Biochemist: How does a binder grip a surface where greasy side chains lie right beside charged ones? That is the problem on this DUF2922 domain-containing protein from Eubacteriales.

The target sequence is: MEIKKRNLVLVFGTPVKTEETITITNPAETLSGAEIKKAMTDIIASNALGENVQPDRIVEAKYVIQQVDTVELEEA

The starting nanobody, numbered sequentially along its chain, is: EVQLLESGGGEVQPGGSLRLSCAASGFTVSDSSMHWYRQAPGKQREWVSTIIYDPIILYASSVKGRFTISRDNAKNTLYLQMSSLRAEDTAVYYCAKLEHLFSDTDYIFYWGQGTLVTVKP

Predicted structure:
Amino acid sequence: MEIKKRNLVLVFGTPVKTEETITITNPAETLSGAEIKKAMTDIIASNALGENVQPDRIVEAKYVIQQVDTVELEEA
Amino acid sequence: EVQLLESGGGEVQPGGSLRLSCAASGFTVSDSSMHWYRQAPGKQREWVSTIIYDPIILYASSVKGRFTISRDNAKNTLYLQMSSLRAEDTAVYYCAKLEHLFSDTDYIFYWGQGTLVTVKP
Repeated sequence: MEIKKRNLVLVFGTPVKTEETITITNPAETLSGAEIKKAMTDIIASNALGENVQPDRIVEAKYVIQQVDTVELEEA
Repeated sequence: EVQLLESGGGEVQPGGSLRLSCAASGFTVSDSSMHWYRQAPGKQREWVSTIIYDPIILYASSVKGRFTISRDNAKNTLYLQMSSLRAEDTAVYYCAKLEHLFSDTDYIFYWGQGTLVTVKP
């Protein structure tokens, strides 16, 4: 079993009922729920996504993992 | 006392590179959410880049792929490496520290004085 991708996905809500998503591809470390919540709060406060519509709430955070199990093929 | 001191601005030709520095005192850069903003003449201050934890580094779409935020914890200094600079990157660049007080919505920013980057037309 081999993990090919582990992405941290952060989903935010906006005042106009849309959602904004940030994906951190293959982060080096796994963050705790508390660390992720603090980071999402800081992203909202910093206005880091909001060129048109500013996110104003946290919706969810998750790790999305893709695994590959390689099957050994016998010599023909 | 929290202080932020930007440096490294200057004049550069289109396509050129500069590295901005932000020397911090009164707090530890690695324990804080650190940000770069910029303000072009006649425009509102806009967000450029954020570093929170090592894996959480974000860029405005206008600078993604050209700018790199980093920090040197031994020097307590934040950096913005800018490359492939364009005329629209001309602005005063500000280093900022975000601090939450007692709640998620109760926060303050500490700002540096800014450093001017001019990309000649």

Structural biologist: It has to cover carbon without stranding charges. The site includes a target helix carrying Glu35, Lys38 and Asp42 alongside Ala39, Ile43 and Ala45, plus neighbouring strands and loops. Every structure and binding effect here is a computer prediction, not a measurement. Each mutant is compared with the reference, the best design so far.

Biochemist: Would you expect Leu98His + Tyr107Gln, in the binder's CDR3, to destabilise the complex?

Structural biologist: Yes, it is likely destabilised. Both original residues rest against target Ala45, and Leu98 also meets Asp42. The mutant cannot be placed reliably, so lost hydrophobic contact is only a possible explanation.

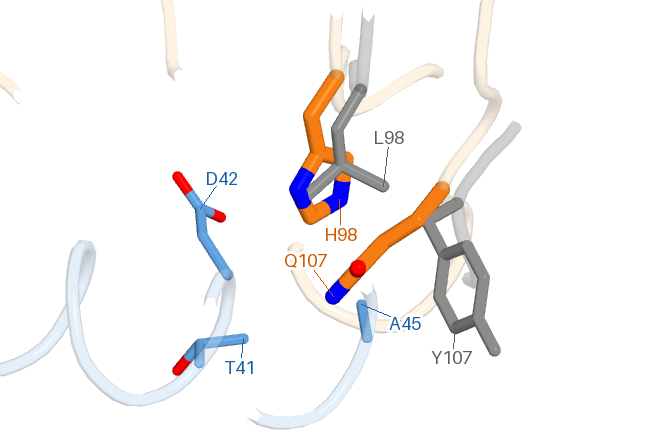
Leu98His + Tyr107Gln near target Thr41, Asp42 and Ala45, with old side chains gray, new ones orange and target residues blue. Dashes in these pictures mark polar contacts in a single prediction; the description keeps to bonds found in a majority of the models.

Biochemist: Is the CDR3 mutant His100Arg + Leu101Tyr predicted to bind less well?

Structural biologist: No, comparable binding is expected. His100 hydrogen-bonds to target Asp42; arginine makes a salt bridge there and hydrogen-bonds to Thr41 and the Lys38 backbone. However, it approaches that lysine's positive charge, and binder Pro55 loses its packing, perhaps cancelling the gains. Neither residue at 101 makes lasting contact.

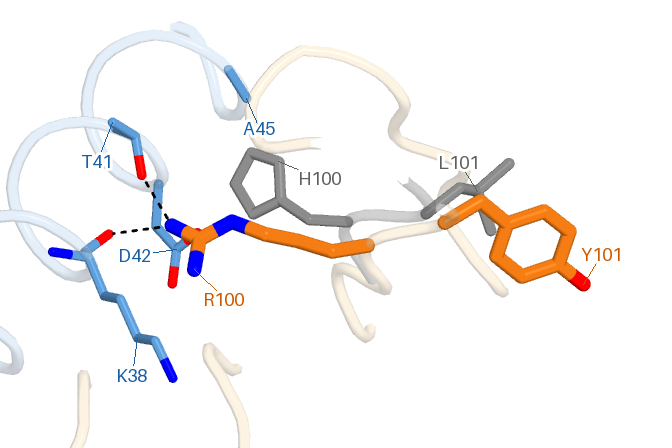
His100Arg + Leu101Tyr with target Lys38, Thr41, Asp42 and Ala45.

Biochemist: Does Phe109Trp, also in CDR3, damage binding?

Structural biologist: It doesn't; predicted binding holds steady. Phenylalanine lies against target Ala45 and Ser46, while the larger indole meets only Ser46.

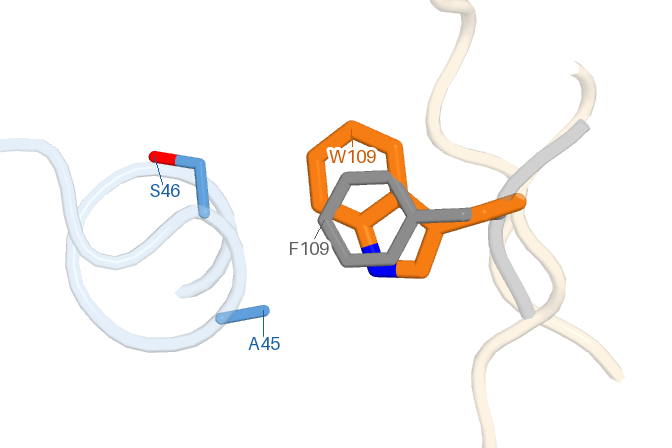
Phe109Trp beside target Ala45 and Ser46.

Biochemist: How would binding shift if CDR2 took on Asp54Tyr?

Structural biologist: It would probably not shift. The mutation removes a negative charge near target Glu29, but tyrosine only grazes Glu29 and Leu31. That repulsion may cost little.

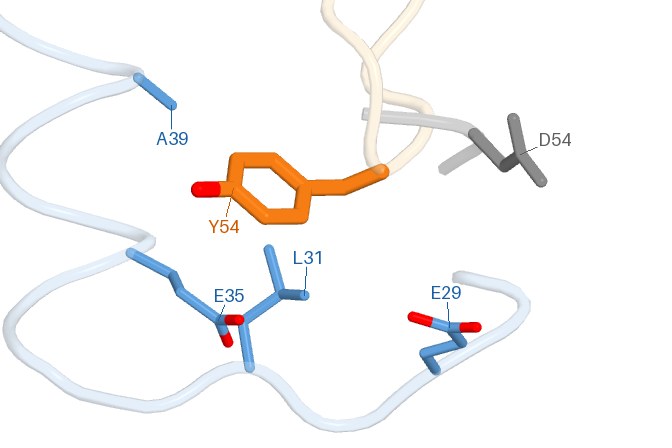
Asp54Tyr with target Glu29, Leu31, Glu35 and Ala39.

Biochemist: Is the effect of Leu58Phe, in CDR2, positive, negative or null for computed affinity?

Structural biologist: Negative, by prediction. Leucine nestles against target Ile22 and Ile43. A rigid ring may fit those branched side chains poorly, though there is no trustworthy model of the mutant complex to show it.

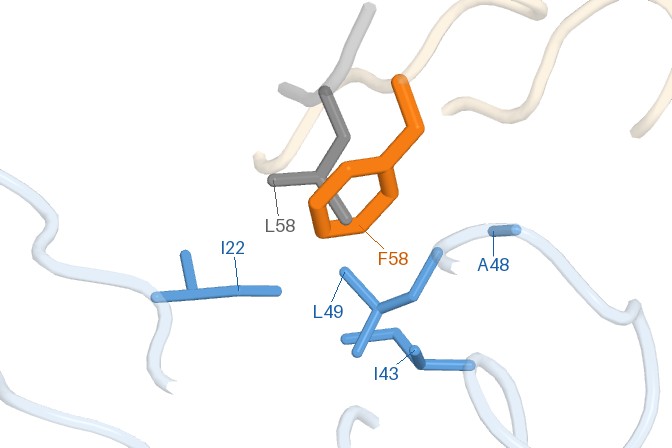
Leu58Phe with target Ile22, Ile43, Ala48 and Leu49.

Biochemist: Would you expect Tyr53Lys, in the same loop, to destabilise the complex?

Structural biologist: No, stability likely stays the same. Tyrosine covers target Leu31, Glu35 and Ala39, whereas lysine forms a salt bridge with Glu35. The charge pair seems to compensate for the lost packing.

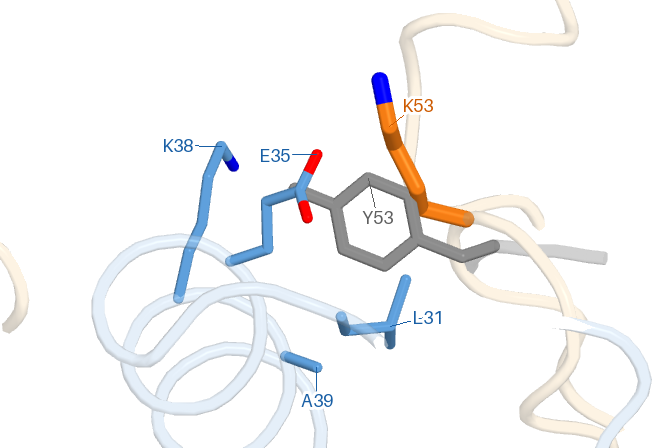
Tyr53Lys with target Leu31, Glu35, Lys38 and Ala39.

Biochemist: Would the Pro55Ile mutant be expected to bind less well than the reference?

Structural biologist: No; better binding is predicted. This CDR2 proline touches target Pro27 and Leu31, while isoleucine lies along Ala28, Glu29 and Leu31. A larger, branched hydrophobe may follow that target loop more closely. Pro55Ile is carried forward in the new reference.

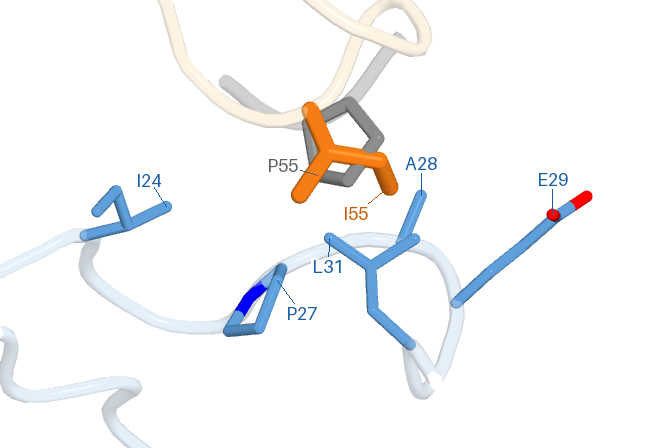
Pro55Ile with target Pro27, Ala28, Glu29 and Leu31.

Biochemist: Assess whether Tyr53Glu + Leu58Tyr damages binding.

Structural biologist: It does; predicted binding suffers badly. Glu53 trades the ring's packing for a salt bridge to target Lys38, and Tyr58 keeps target Ile22 but loses Ile43. Binder Ile52 also loses Ile43, binder His35 leaves target Ser46, and binder Ile55 shifts from target Glu29 to Glu35. The disturbance looks widespread, and neither mutation can be blamed alone.

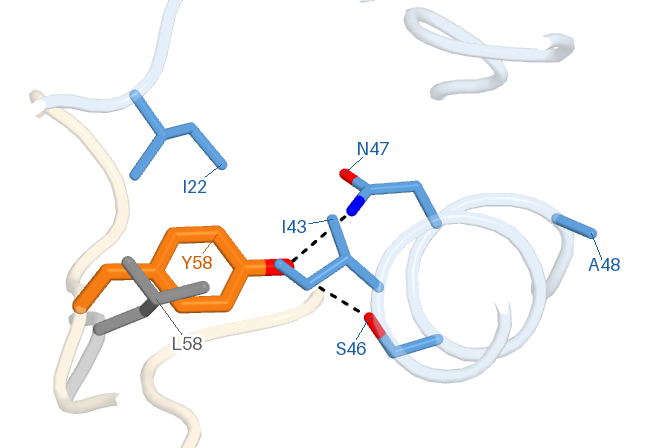
Leu58Tyr with target Ile22, Ile43, Ser46 and Ala48.

Biochemist: How would binding shift with Tyr53Leu + Leu58Lys?

Structural biologist: It would likely weaken greatly, and no dependable binding geometry emerges. Burying lysine's charge against target Ile22 and Ile43 could be costly, but the ring over target Leu31 disappears at the same time.

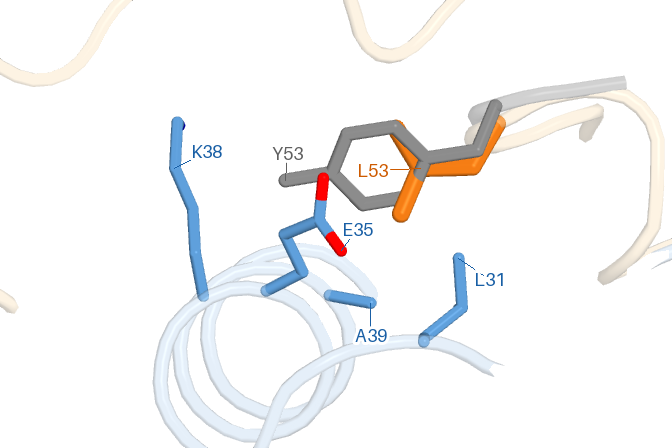
Tyr53Leu with target Leu31, Glu35, Lys38 and Ala39.

Biochemist: Is the effect of Tyr107Leu positive, negative or null?

Structural biologist: Null, as modelled. Tyrosine sits on target Ala45, while leucine merely brushes it and Thr41. Binder Leu98 also loses Ala45, and binder His100 gains packing against target Asp42. The ring appears dispensable.

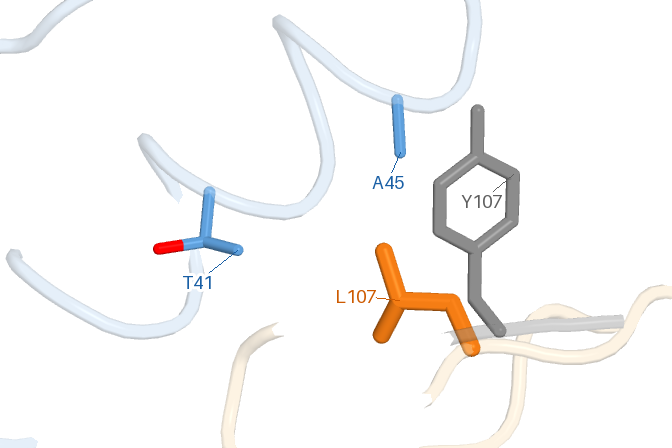
Tyr107Leu beside target Thr41 and Ala45.

Biochemist: Would you expect His100Gly to destabilise the complex?

Structural biologist: No, stability is likely unchanged. Histidine touches target Thr41 and hydrogen-bonds to Asp42; glycine keeps neither contact, though binder Tyr107 picks up Thr41. A surface hydrogen bond competes with water, so it may be worth little. The reference keeps histidine.

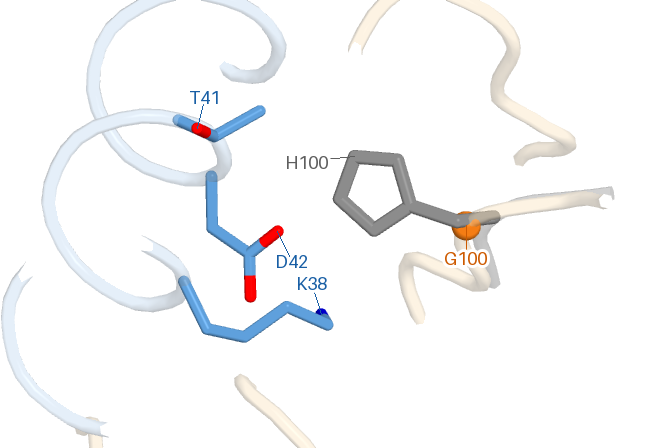
His100Gly with target Lys38, Thr41 and Asp42.

Biochemist: Is weaker binding expected from Tyr53Arg + Tyr107Asp?

Structural biologist: Yes, much weaker binding is predicted. Charges replace two rings that lean on opposite ends of the target helix, around Glu35 and Ala45. With no reliable placement of the mutant, contacts cannot say which mutation matters more.

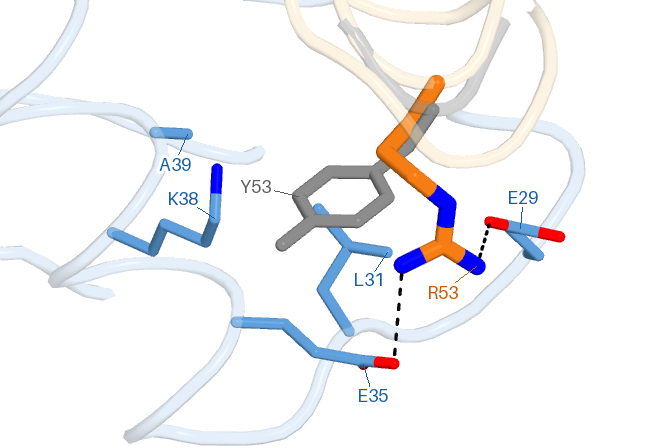
Tyr53Arg with target Leu31, Glu35, Lys38 and Ala39.

Biochemist: Assess whether His35Ser, in the binder's CDR1, damages binding.

Structural biologist: It doesn't; computed binding is stable. Histidine presses against target Ser46, which the shorter serine scarcely reaches, and a backbone hydrogen bond from binder Ser61 to target Glu51 goes too. Neither contact seems decisive.

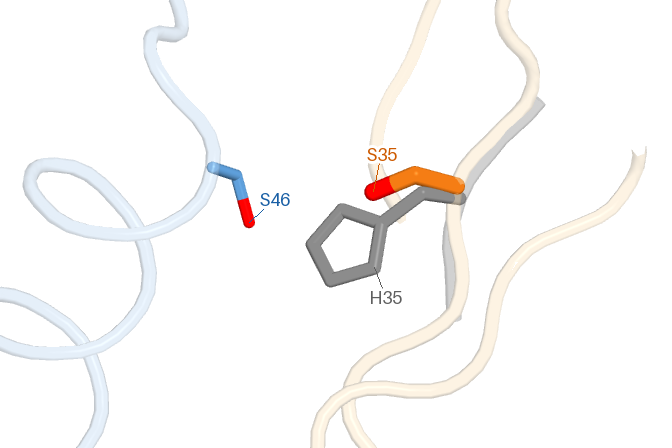
His35Ser beside target Ser46.

Biochemist: How would binding shift if the binder took on Tyr107Met?

Structural biologist: It would probably stay put. Flexible methionine keeps the contact with target Ala45 and adds Thr41, so touching more residues need not bring a gain.

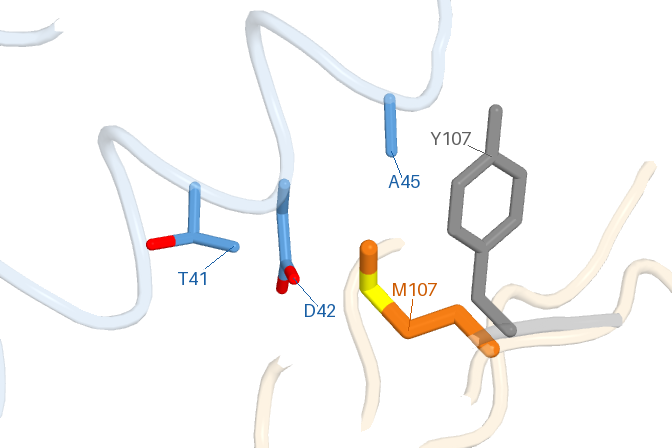
Tyr107Met with target Thr41, Asp42 and Ala45.

Biochemist: Is Ile55Leu + Asp104Met positive, negative or null for modelled affinity?

Structural biologist: The predicted effect is null. Leu55 keeps target Ala28 and Leu31 and exchanges Glu29 for Pro27. In CDR3, Met104 meets target Thr41 just as aspartate does. Binder Tyr53 gains a hydrogen bond to the target's Glu35 backbone, without evident benefit.

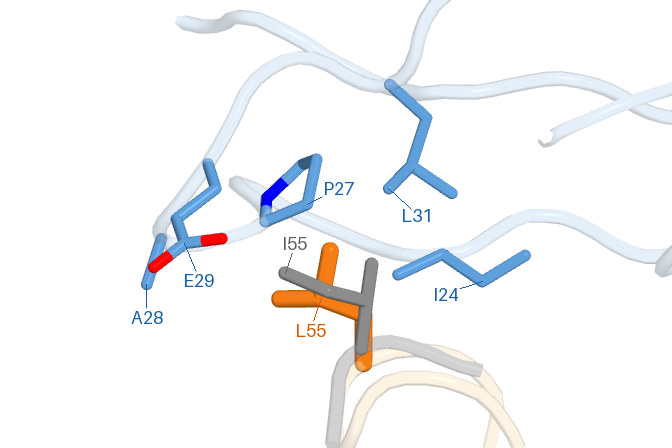
Ile55Leu with target Pro27, Ala28, Glu29 and Leu31.

Biochemist: Would you expect Asp104Leu to destabilise the complex?

Structural biologist: No, the complex is likely stabilised. Aspartate touches only target Thr41, while leucine also reaches Lys37 and Lys38. Lysines might seem to call for an acid, but their long carbon stems offer a packing surface. Shape may matter too, since methionine shows no such reach in the paired mutant. Leu104 joins Ile55 in the reference.

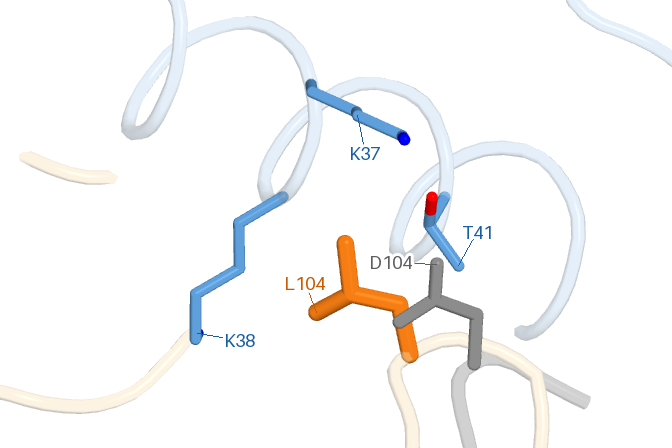
Asp104Leu with target Lys37, Lys38 and Thr41.

Biochemist: Would the Leu58Gly mutant be expected to bind less well?

Structural biologist: Yes, far weaker binding is predicted. Glycine gives up the contacts with target Ile22 and Ile43, presumably leaving a gap and perhaps loosening the backbone. Since phenylalanine also fares worse, the position seems to need a particular size as well as hydrophobicity.

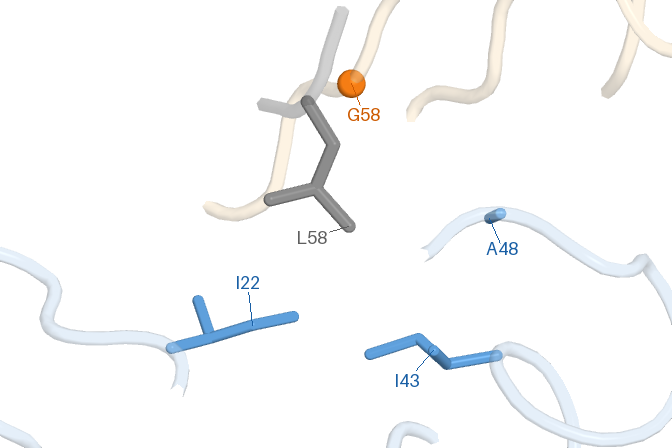
Leu58Gly with target Ile22, Ile43 and Ala48.

Biochemist: Does Tyr53Gln damage binding?

Structural biologist: It does; modelled binding suffers. In this reference tyrosine rests on target Leu31 and Glu35, whereas glutamine finds no lasting partner. It apparently supplies neither the ring's packing nor lysine's compensating salt bridge.

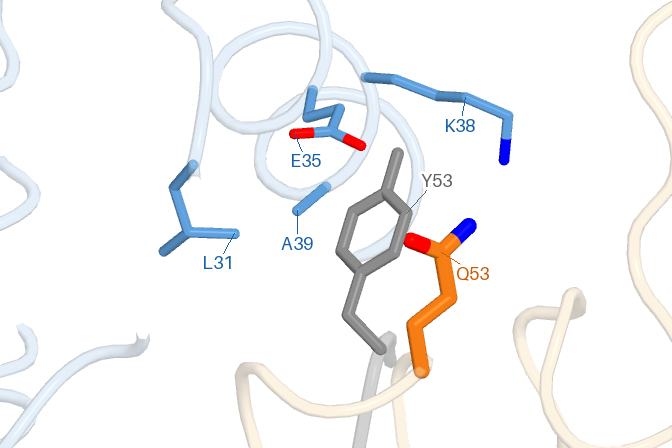
Tyr53Gln with target Leu31, Glu35, Lys38 and Ala39.

Biochemist: How would binding shift with His100Gly + Phe109Ala?

Structural biologist: It would probably strengthen, and both mutations enter the reference. Histidine's hydrogen bond to target Asp42 gives way to bonds from the Gly100 backbone to Lys38 and Asp42. Ala109 gives up phenylalanine's contacts with target Ala45 and Ser46, while binder Leu98 gains Ser46. Trimming both side chains may let CDR3 settle closer. His100Gly alone is neutral in an earlier reference, and Phe109Ala never appears alone, so neither earns sole credit.

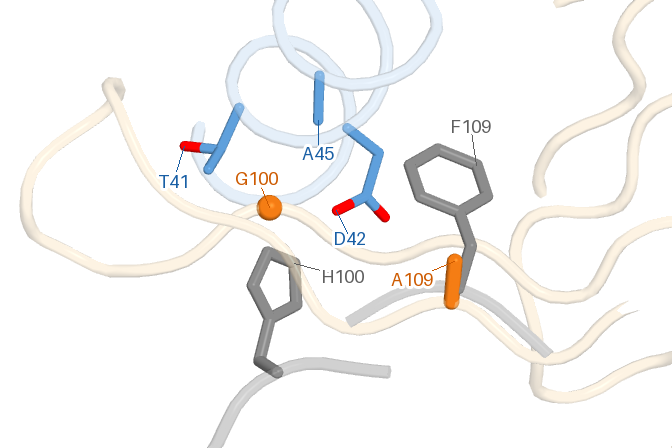
His100Gly + Phe109Ala, with the old binder laid onto the new pose, near target Thr41, Asp42 and Ala45.

Biochemist: Which design comes out best overall?

Structural biologist: The one carrying Pro55Ile + His100Gly + Asp104Leu + Phe109Ala. It is predicted to bind far better than the starting nanobody, with moderate confidence in the modelled interface.

Its sequence is: EVQLLESGGGEVQPGGSLRLSCAASGFTVSDSSMHWYRQAPGKQREWVSTIIYDIIILYASSVKGRFTISRDNAKNTLYLQMSSLRAEDTAVYYCAKLEGLFSLTDYIAYWGQGTLVTVKP

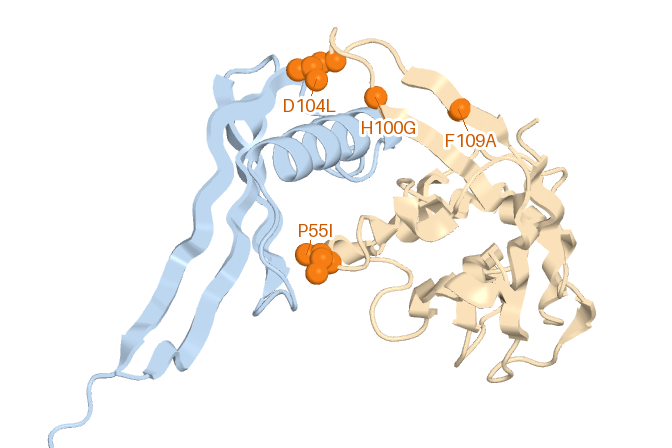
The whole final complex, target pale blue and binder pale orange, with side chains that differ from the start as orange spheres.

Biochemist: So what does this target want from a binder?

Structural biologist: The predictions favour a hydrophobic CDR2: leucine at 58 against target Ile22 and Ile43, and a branched aliphatic residue such as isoleucine at 55 against Leu31. At 53 they favour tyrosine, or lysine paired with target Glu35. Binder Ser33, Tyr37, Trp47, Ile52 and Ile56 also make contacts, but no mutant probes their value.

In CDR3 they favour leucine at 104 by target Thr41, and small residues together at 100 and 109, with the backbone supplying hydrogen bonds and Leu98 retained against target Ala45 and Ser46. Position 107 accepts tyrosine, leucine or methionine.

They argue against removing or enlarging the side chain at 58 and against glutamine at 53. More tentatively, since the evidence comes from paired mutations, they discourage charges at 58 or 107 and polar replacements at 98 and 107 together. No mutant with a new salt bridge comes out ahead, so even among these charges, the predictions favour side chains that fit the surface.